# Reviewing an antibody Fv against an HxlR family transcriptional regulator

Target, HxlR family transcriptional regulator from Bacteroidota: MRKLQSNPFNCSVVKAINYIGGKWKPIILISLYRRENVRFGRFTVLIPDISRKILTQQLKELEDDGLIIRQEYKEKPPRVEYRLSDFGKTLIPVLKALHDWGGQIENSEINKTWN

Starting binder, an antibody Fv with heavy chain (HC) and light chain (LC), each numbered sequentially: VH: EVQLVQSGPELKKPGASVKVSCKASGYTSTNYFVNWVRQAPGQGLEWMGWIFTKTGRTTYADDFKGRFVFSLDTSVSTAYLQISSLKAEDTAVYYCERVDFSSNWGQGTLVTVSS VL: DIQVTQSPSSLSASVGDRVTITCITSTDILTFANWYQQKPGKVPKLLISGTSYLQPGVPSRFSGSGSGTDFTLTISSLQPEDVATYYCLQLLPSSTTFGQGTKVEIK

The structures and the binding outcomes described here were all computed as estimates of interface quality, and no experiment stands behind them.

## 1. Trial 1: LC p.Thr96His

The binder with LC p.Thr96His was predicted to bind the target more avidly than the parent sequence, here the starting binder, by a clear margin. It became the new parent sequence. Thr96, in CDR-L3, had no steady contact with the target. His96 packed against target Asp86, on a helix. The likely reason is size: the larger ring could reach an acidic residue that threonine could not. Nearby, LC Leu92 gained a contact with target Thr90 while LC Pro93 lost its own.

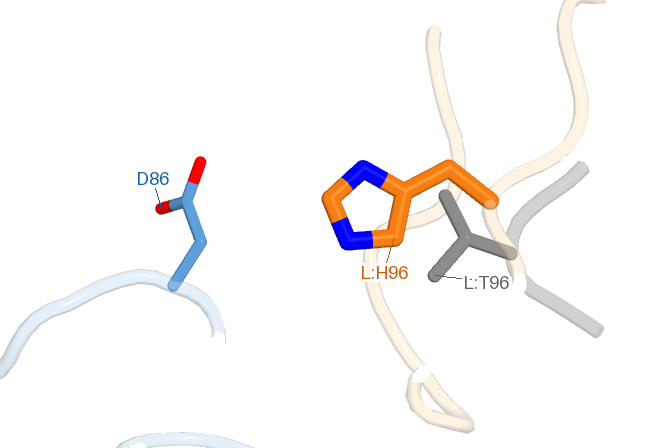
LC p.Thr96His beside target Asp86, with the old side chain in gray, the new one in orange and the target residue in blue. Throughout, dashed lines are the polar contacts of just the one model drawn; the description keeps to bonds found in a majority of the models.

## 2. Trial 2: LC p.Ser94Asp

Modelled next was the binder carrying LC p.Ser94Asp, which was predicted to underperform the parent sequence by a wide margin. The parent sequence was kept. Ser94, in CDR-L3, made only a glancing contact with target Thr90. With Asp94 the model gave no binding arrangement reliable enough to read contacts from. One inference is that a charged side chain was poorly suited to a spot beside an uncharged threonine.

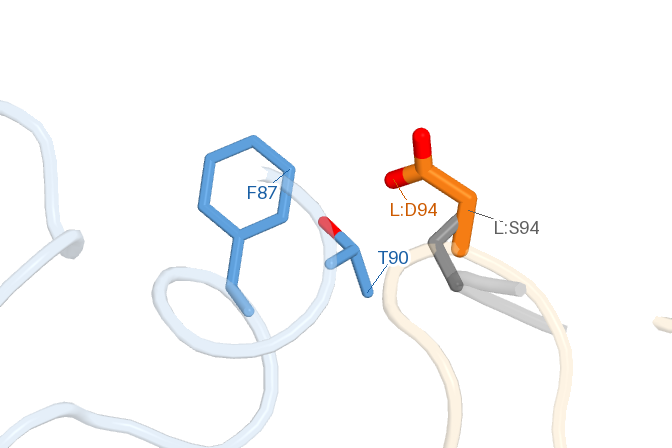
LC p.Ser94Asp laid onto the earlier design's pose, near target Phe87 and Thr90.

## 3. Trial 3: HC p.Asn31Val / LC p.Phe32Gln

It seemed that HC p.Asn31Val / LC p.Phe32Gln, when placed in the parent sequence, was unfavorable to predicted binding. The parent sequence stayed in place. In CDR-H1, Asn31 had hydrogen-bonded to target Glu63; Val31 still touched Glu63 but could not form that bond. In CDR-L1, Phe32 had packed against target Tyr33, Lys89 and Ile92, and Gln32 kept only Lys89. Lost polar pairing on one chain and lost aromatic surface on the other could each have contributed, and the trial cannot separate them.

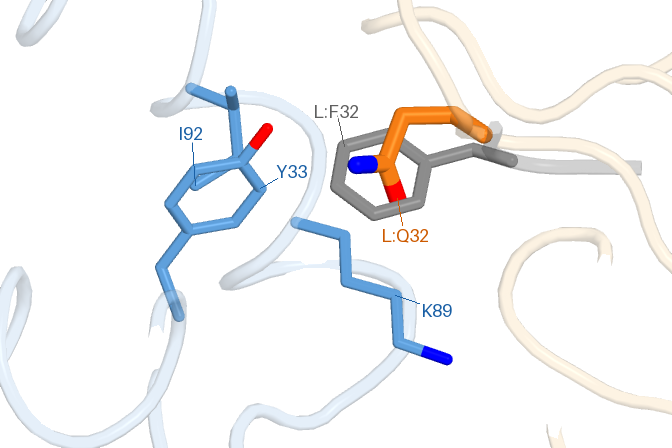
LC p.Phe32Gln beside target Tyr33, Lys89 and Ile92.

## 4. Trial 4: LC p.Phe32Ser / LC p.Tyr53Arg

Tested with LC p.Phe32Ser / LC p.Tyr53Arg, the binder was predicted to bind the target about as before. The substitutions were not carried forward. Ser32 gave up nearly all of the phenylalanine's contacts, leaving a faint touch on target Lys89. In CDR-L2, Tyr53 had packed on target Glu36; Arg53 formed a salt bridge with Glu36 but also sat close to the like-charged Arg83. The new salt bridge may have offset the lost aromatic packing, though neither substitution was tested alone.

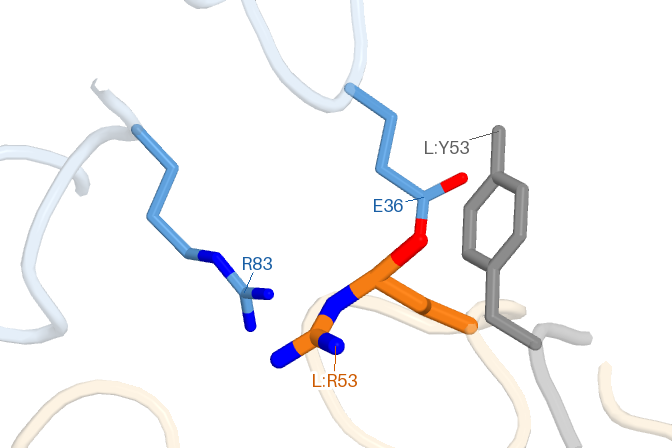
LC p.Tyr53Arg between target Glu36 and Arg83.

## 5. Trial 5: LC p.Ser94Lys

LC p.Ser94Lys was predicted to weaken binding to the target severely. The parent sequence was retained. As with Asp94, the light touch of Ser94 on target Thr90 gave way to a model with no dependable placement of the binder. Since a negative and a positive side chain both fared badly here, the sign of the charge is unlikely to be the issue. More probably the position disfavors charge itself, or anything larger than serine.

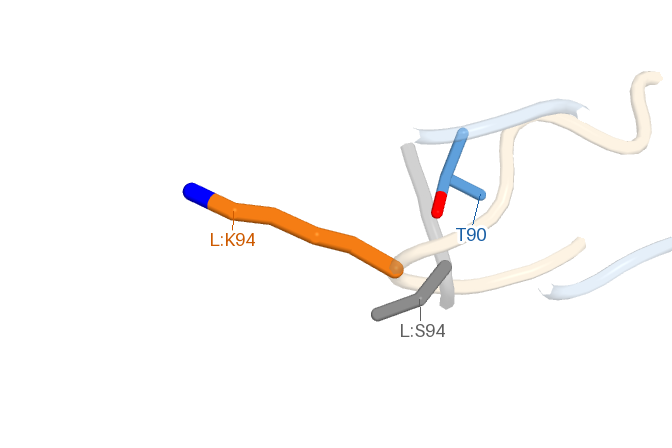
LC p.Ser94Lys laid onto the earlier design's pose, near target Thr90.

## 6. Trial 6: LC p.Ile29Phe

The binder with LC p.Ile29Phe was predicted to bind the target more avidly than the parent sequence, again by a clear margin. It replaced the parent sequence. Ile29, in CDR-L1, had no steady contact, whereas Phe29 packed on target Pro93, near the helix residues that LC Phe32 touched. A broad aromatic side chain against proline is a plausible source of the gain. Other contacts shifted too: LC Asn34 hydrogen-bonded to target Asp86, LC Leu91 packed on Lys89, and LC His96 kept only a slight touch on Asp86.

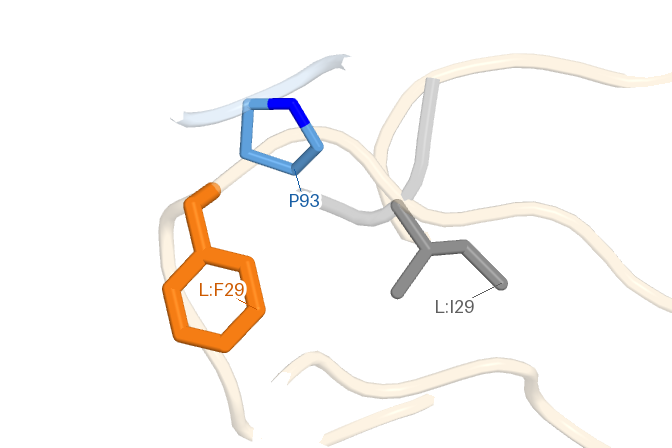
LC p.Ile29Phe near target Pro93, with the old binder laid onto the new pose.

## 7. Trial 7: HC p.Val99Thr

Next came the binder carrying HC p.Val99Thr, which was predicted to match the parent sequence in binding the target. The parent sequence was unchanged. Val99, in CDR-H3, had no steady contact, and Thr99 merely grazed target Asp86. The neighboring HC Asp100 picked up packing on target Ile69. Threonine is close to valine in size, so a small effect from this polar swap at the margin of the interface is unsurprising.

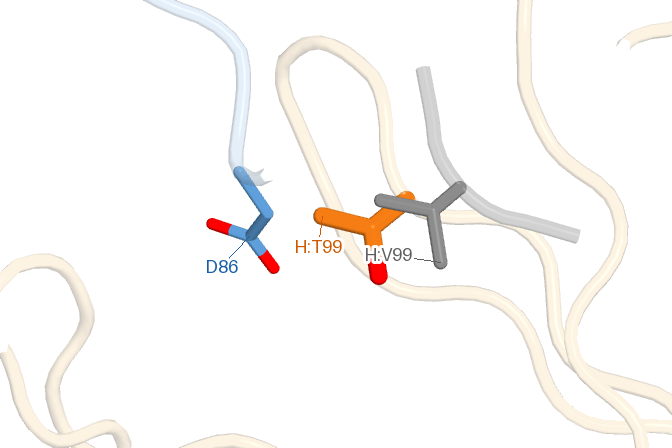
HC p.Val99Thr near target Asp86.

## 8. Trial 8: LC p.Pro93Gln

It seemed that LC p.Pro93Gln, when placed in the parent sequence, was inconsequential for predicted binding. It was not adopted. Pro93, in CDR-L3, had only brushed target Thr90 and Pro93. Gln93 packed more firmly on Thr90, yet the prediction hardly moved. An added contact at the rim of an interface need not add much, and this one apparently did not.

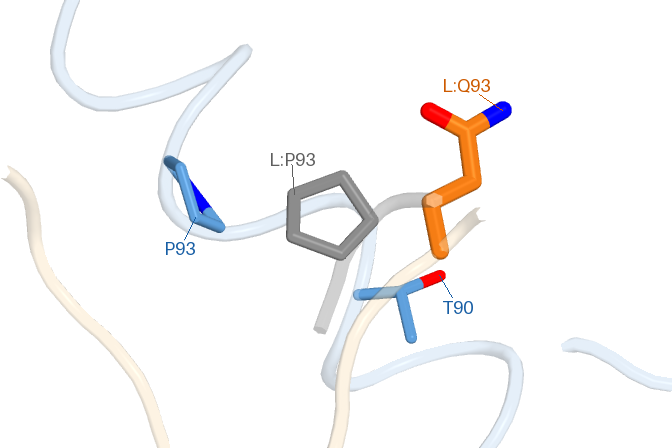
LC p.Pro93Gln near target Thr90 and Pro93.

## 9. Trial 9: HC p.Trp50Phe / LC p.His96Arg

Carrying HC p.Trp50Phe / LC p.His96Arg, the binder was predicted to bind the target far less readily. The parent sequence was kept. In CDR-H2, Trp50 had packed on target Asp86 and Phe87, while Phe50 held no steady contact. Arg96 only skimmed the same two residues. Contacts also disappeared elsewhere, including the hydrogen bond from HC Arg57 to the backbone of Asp65 and the packing of LC Phe29 on Pro93. The smaller ring at position 50 may have fallen short, but the pair leaves each substitution's share unknown.

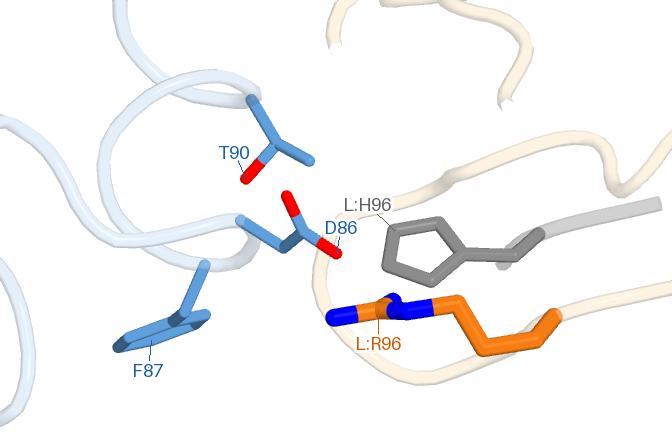
LC p.His96Arg near target Asp86, Phe87 and Thr90.

## 10. Trial 10: LC p.Phe32Lys

LC p.Phe32Lys was predicted to weaken binding to the target. The parent sequence was retained. Lys32 packed on the same three target residues as Phe32 had: Tyr33, Lys89 and Ile92. The contact list alone therefore does not account for the loss. A reasonable inference is that a positive, non-aromatic side chain was a poorer partner for this surface, which already carries the positive Lys89. The hydrogen bond from HC Asn31 to target Glu63 also vanished.

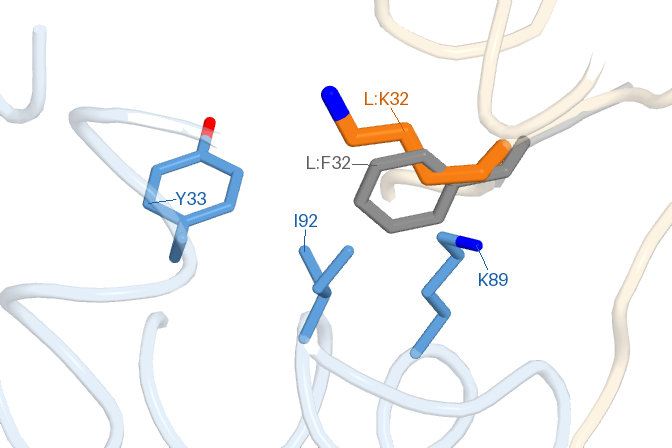
LC p.Phe32Lys beside target Tyr33, Lys89 and Ile92.

## 11. Trial 11: HC p.Phe101Tyr

The binder with HC p.Phe101Tyr was predicted to bind the target about as avidly as the parent sequence. It was not carried forward. Phe101, in CDR-H3, had packed on target Ile69, Gln71, Tyr73 and Arg83. Tyr101 packed only on Gln71, while its backbone hydrogen-bonded to Arg83. Tyrosine keeps the aromatic ring and adds a polar group, so the similar result is plausible despite the shorter contact list.

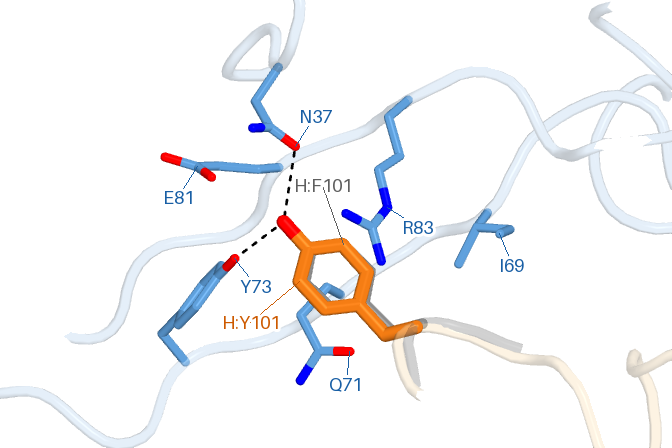
HC p.Phe101Tyr among target residues including Ile69, Gln71, Tyr73 and Arg83.

## 12. Trial 12: LC p.Gly50Glu / LC p.Leu91His

Also modelled was the binder carrying LC p.Gly50Glu / LC p.Leu91His, which was predicted to underperform the parent sequence by a wide margin. The parent sequence stayed. Gly50, in CDR-L2, had barely met target Lys89, and Leu91, in CDR-L3, had packed on Asp86 and Lys89. The model of the double variant was too uncertain to assign either new side chain a contact. Glutamate brings bulk where glycine had none, and histidine replaces a greasy side chain with a polar one; either could have been harmful.

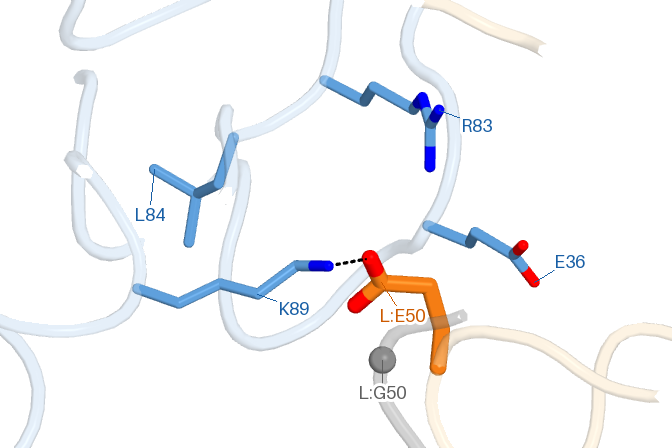
LC p.Gly50Glu near target Glu36, Arg83, Leu84 and Lys89.

## 13. Trial 13: LC p.Leu91Ile

It seemed that LC p.Leu91Ile, when placed in the parent sequence, was inconsequential for predicted binding. The parent sequence was unchanged. Ile91 kept the packing on target Asp86 but lost that on Lys89. Leucine and isoleucine are equally large and similarly greasy, which probably explains why the exchange was tolerated.

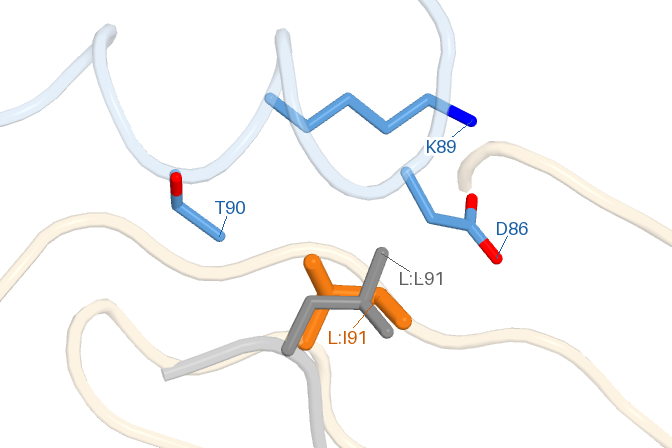
LC p.Leu91Ile near target Asp86, Lys89 and Thr90.

## 14. Trial 14: LC p.Gly50Tyr / LC p.Tyr53His

With LC p.Gly50Tyr / LC p.Tyr53His in place, the binder was predicted to bind the target far less readily. Neither substitution was kept. Tyr50 packed on target Lys89 and hydrogen-bonded to the backbone of Tyr33. His53 packed on and hydrogen-bonded to Glu36, but gave up Tyr53's packing and hydrogen bond with Arg83. The gains at position 50 make the large loss hard to explain from contacts. Bulk in place of glycine is one suspect, unproven because both residues changed together.

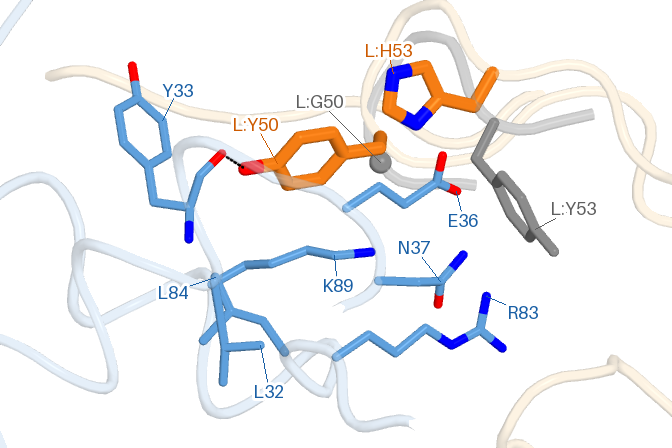
LC p.Gly50Tyr / LC p.Tyr53His near target Tyr33, Glu36, Arg83 and Lys89.

## 15. Trial 15: HC p.Thr55Arg / LC p.Thr51Asn

HC p.Thr55Arg / LC p.Thr51Asn was predicted to strengthen binding to the target clearly. The pair entered the parent sequence. In CDR-H2, Thr55 had grazed target Asp64; Arg55 instead packed on Leu4, in a loop, despite lying near the like-charged Arg2. In CDR-L2, position 51 had no steady contact before or after. Arginine's longer reach may have helped, but the credit cannot be assigned, especially as HC Asn31 lost its hydrogen bond to Glu63.

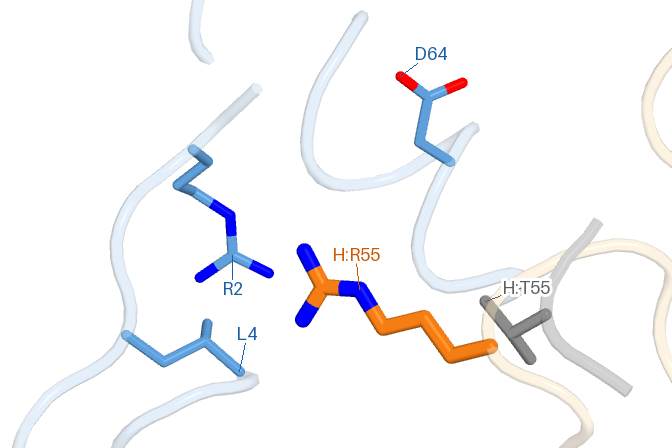
HC p.Thr55Arg near target Arg2, Leu4 and Asp64.

## 16. Trial 16: HC p.Phe101Gln

The binder with HC p.Phe101Gln was predicted to bind the target about as avidly as the parent sequence. The parent sequence was kept. Phe101 now packed on target Gln71, with a backbone hydrogen bond to Arg83. Gln101 preserved both and added hydrogen bonds to Gln71 and to the backbone of Glu72. Polar pairing probably made up for the lost aromatic ring without improving on it.

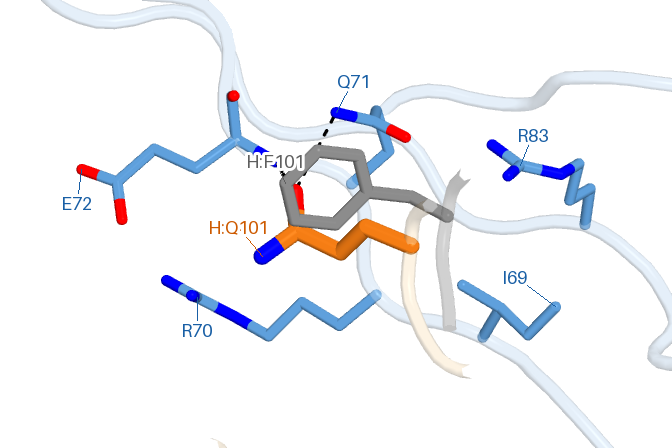
HC p.Phe101Gln along target Ile69, Arg70, Gln71, Glu72 and Arg83.

## 17. Trial 17: LC p.Pro93Asn

Here the binder carried LC p.Pro93Asn, which was predicted to match the parent sequence in binding the target. It was not adopted. Pro93 and Asn93 alike made only slight contact with target Thr90. With so little resting on this side chain, a neutral result fits, as it did for Gln93.

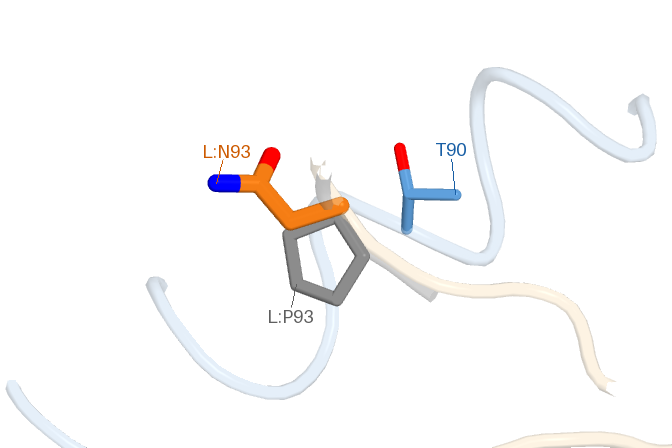
LC p.Pro93Asn near target Thr90.

## The best design

The best design was the parent sequence from trial 15, carrying HC p.Thr55Arg and LC p.Ile29Phe, p.Thr51Asn and p.Thr96His. It was predicted to bind far better than the starting binder, with moderate confidence in the modelled interface.

Final binder: VH: EVQLVQSGPELKKPGASVKVSCKASGYTSTNYFVNWVRQAPGQGLEWMGWIFTKRGRTTYADDFKGRFVFSLDTSVSTAYLQISSLKAEDTAVYYCERVDFSSNWGQGTLVTVSS VL: DIQVTQSPSSLSASVGDRVTITCITSTDFLTFANWYQQKPGKVPKLLISGNSYLQPGVPSRFSGSGSGTDFTLTISSLQPEDVATYYCLQLLPSSHTFGQGTKVEIK

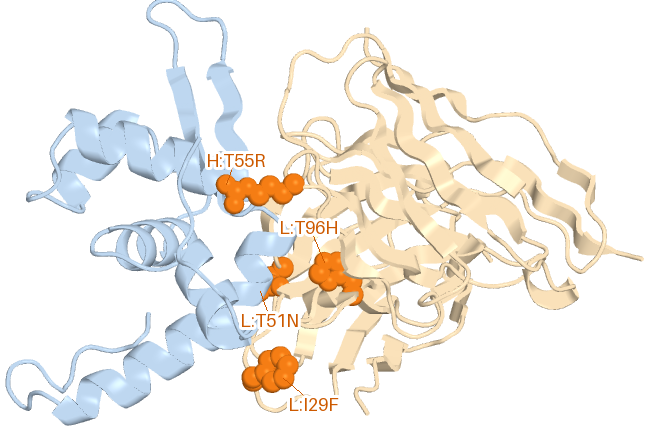
The whole final complex, with the target in pale blue, the binder in pale orange and the side chains that differ from the start as orange spheres.

## What this target wants from a binder

The predictions favor aromatic surface against the target helix running from Asp86 to Pro93. On the light chain, Phe29 improved on isoleucine, and Phe32 is best kept: lysine was worse alone, glutamine was worse within a pair, and serine broke even only alongside Tyr53Arg. His96 improved on threonine. On the heavy chain, Trp50 covers Asp86 and Phe87 and looks worth keeping, though its only replacement was tested with another substitution.

Around the acidic stretch Glu63 to Asp65, the modelled interface uses the polar side chains of HC Asn31 and Arg57 together with the aromatic Phe33 and Phe52. Of these, only Asn31 was varied, and only within a pair. HC Arg55, reaching Leu4, is promising but shares its credit with LC Asn51.

Some positions seem forgiving. HC position 101 accepted phenylalanine, tyrosine or glutamine, LC position 93 accepted proline, glutamine or asparagine, and LC position 91 accepted leucine or isoleucine.

The clearest thing to avoid is a charged side chain at LC position 94, where small, uncharged serine is favored. Replacing LC Gly50 is also risky, since both pairs that did so were predicted to be far worse, although neither isolates that position.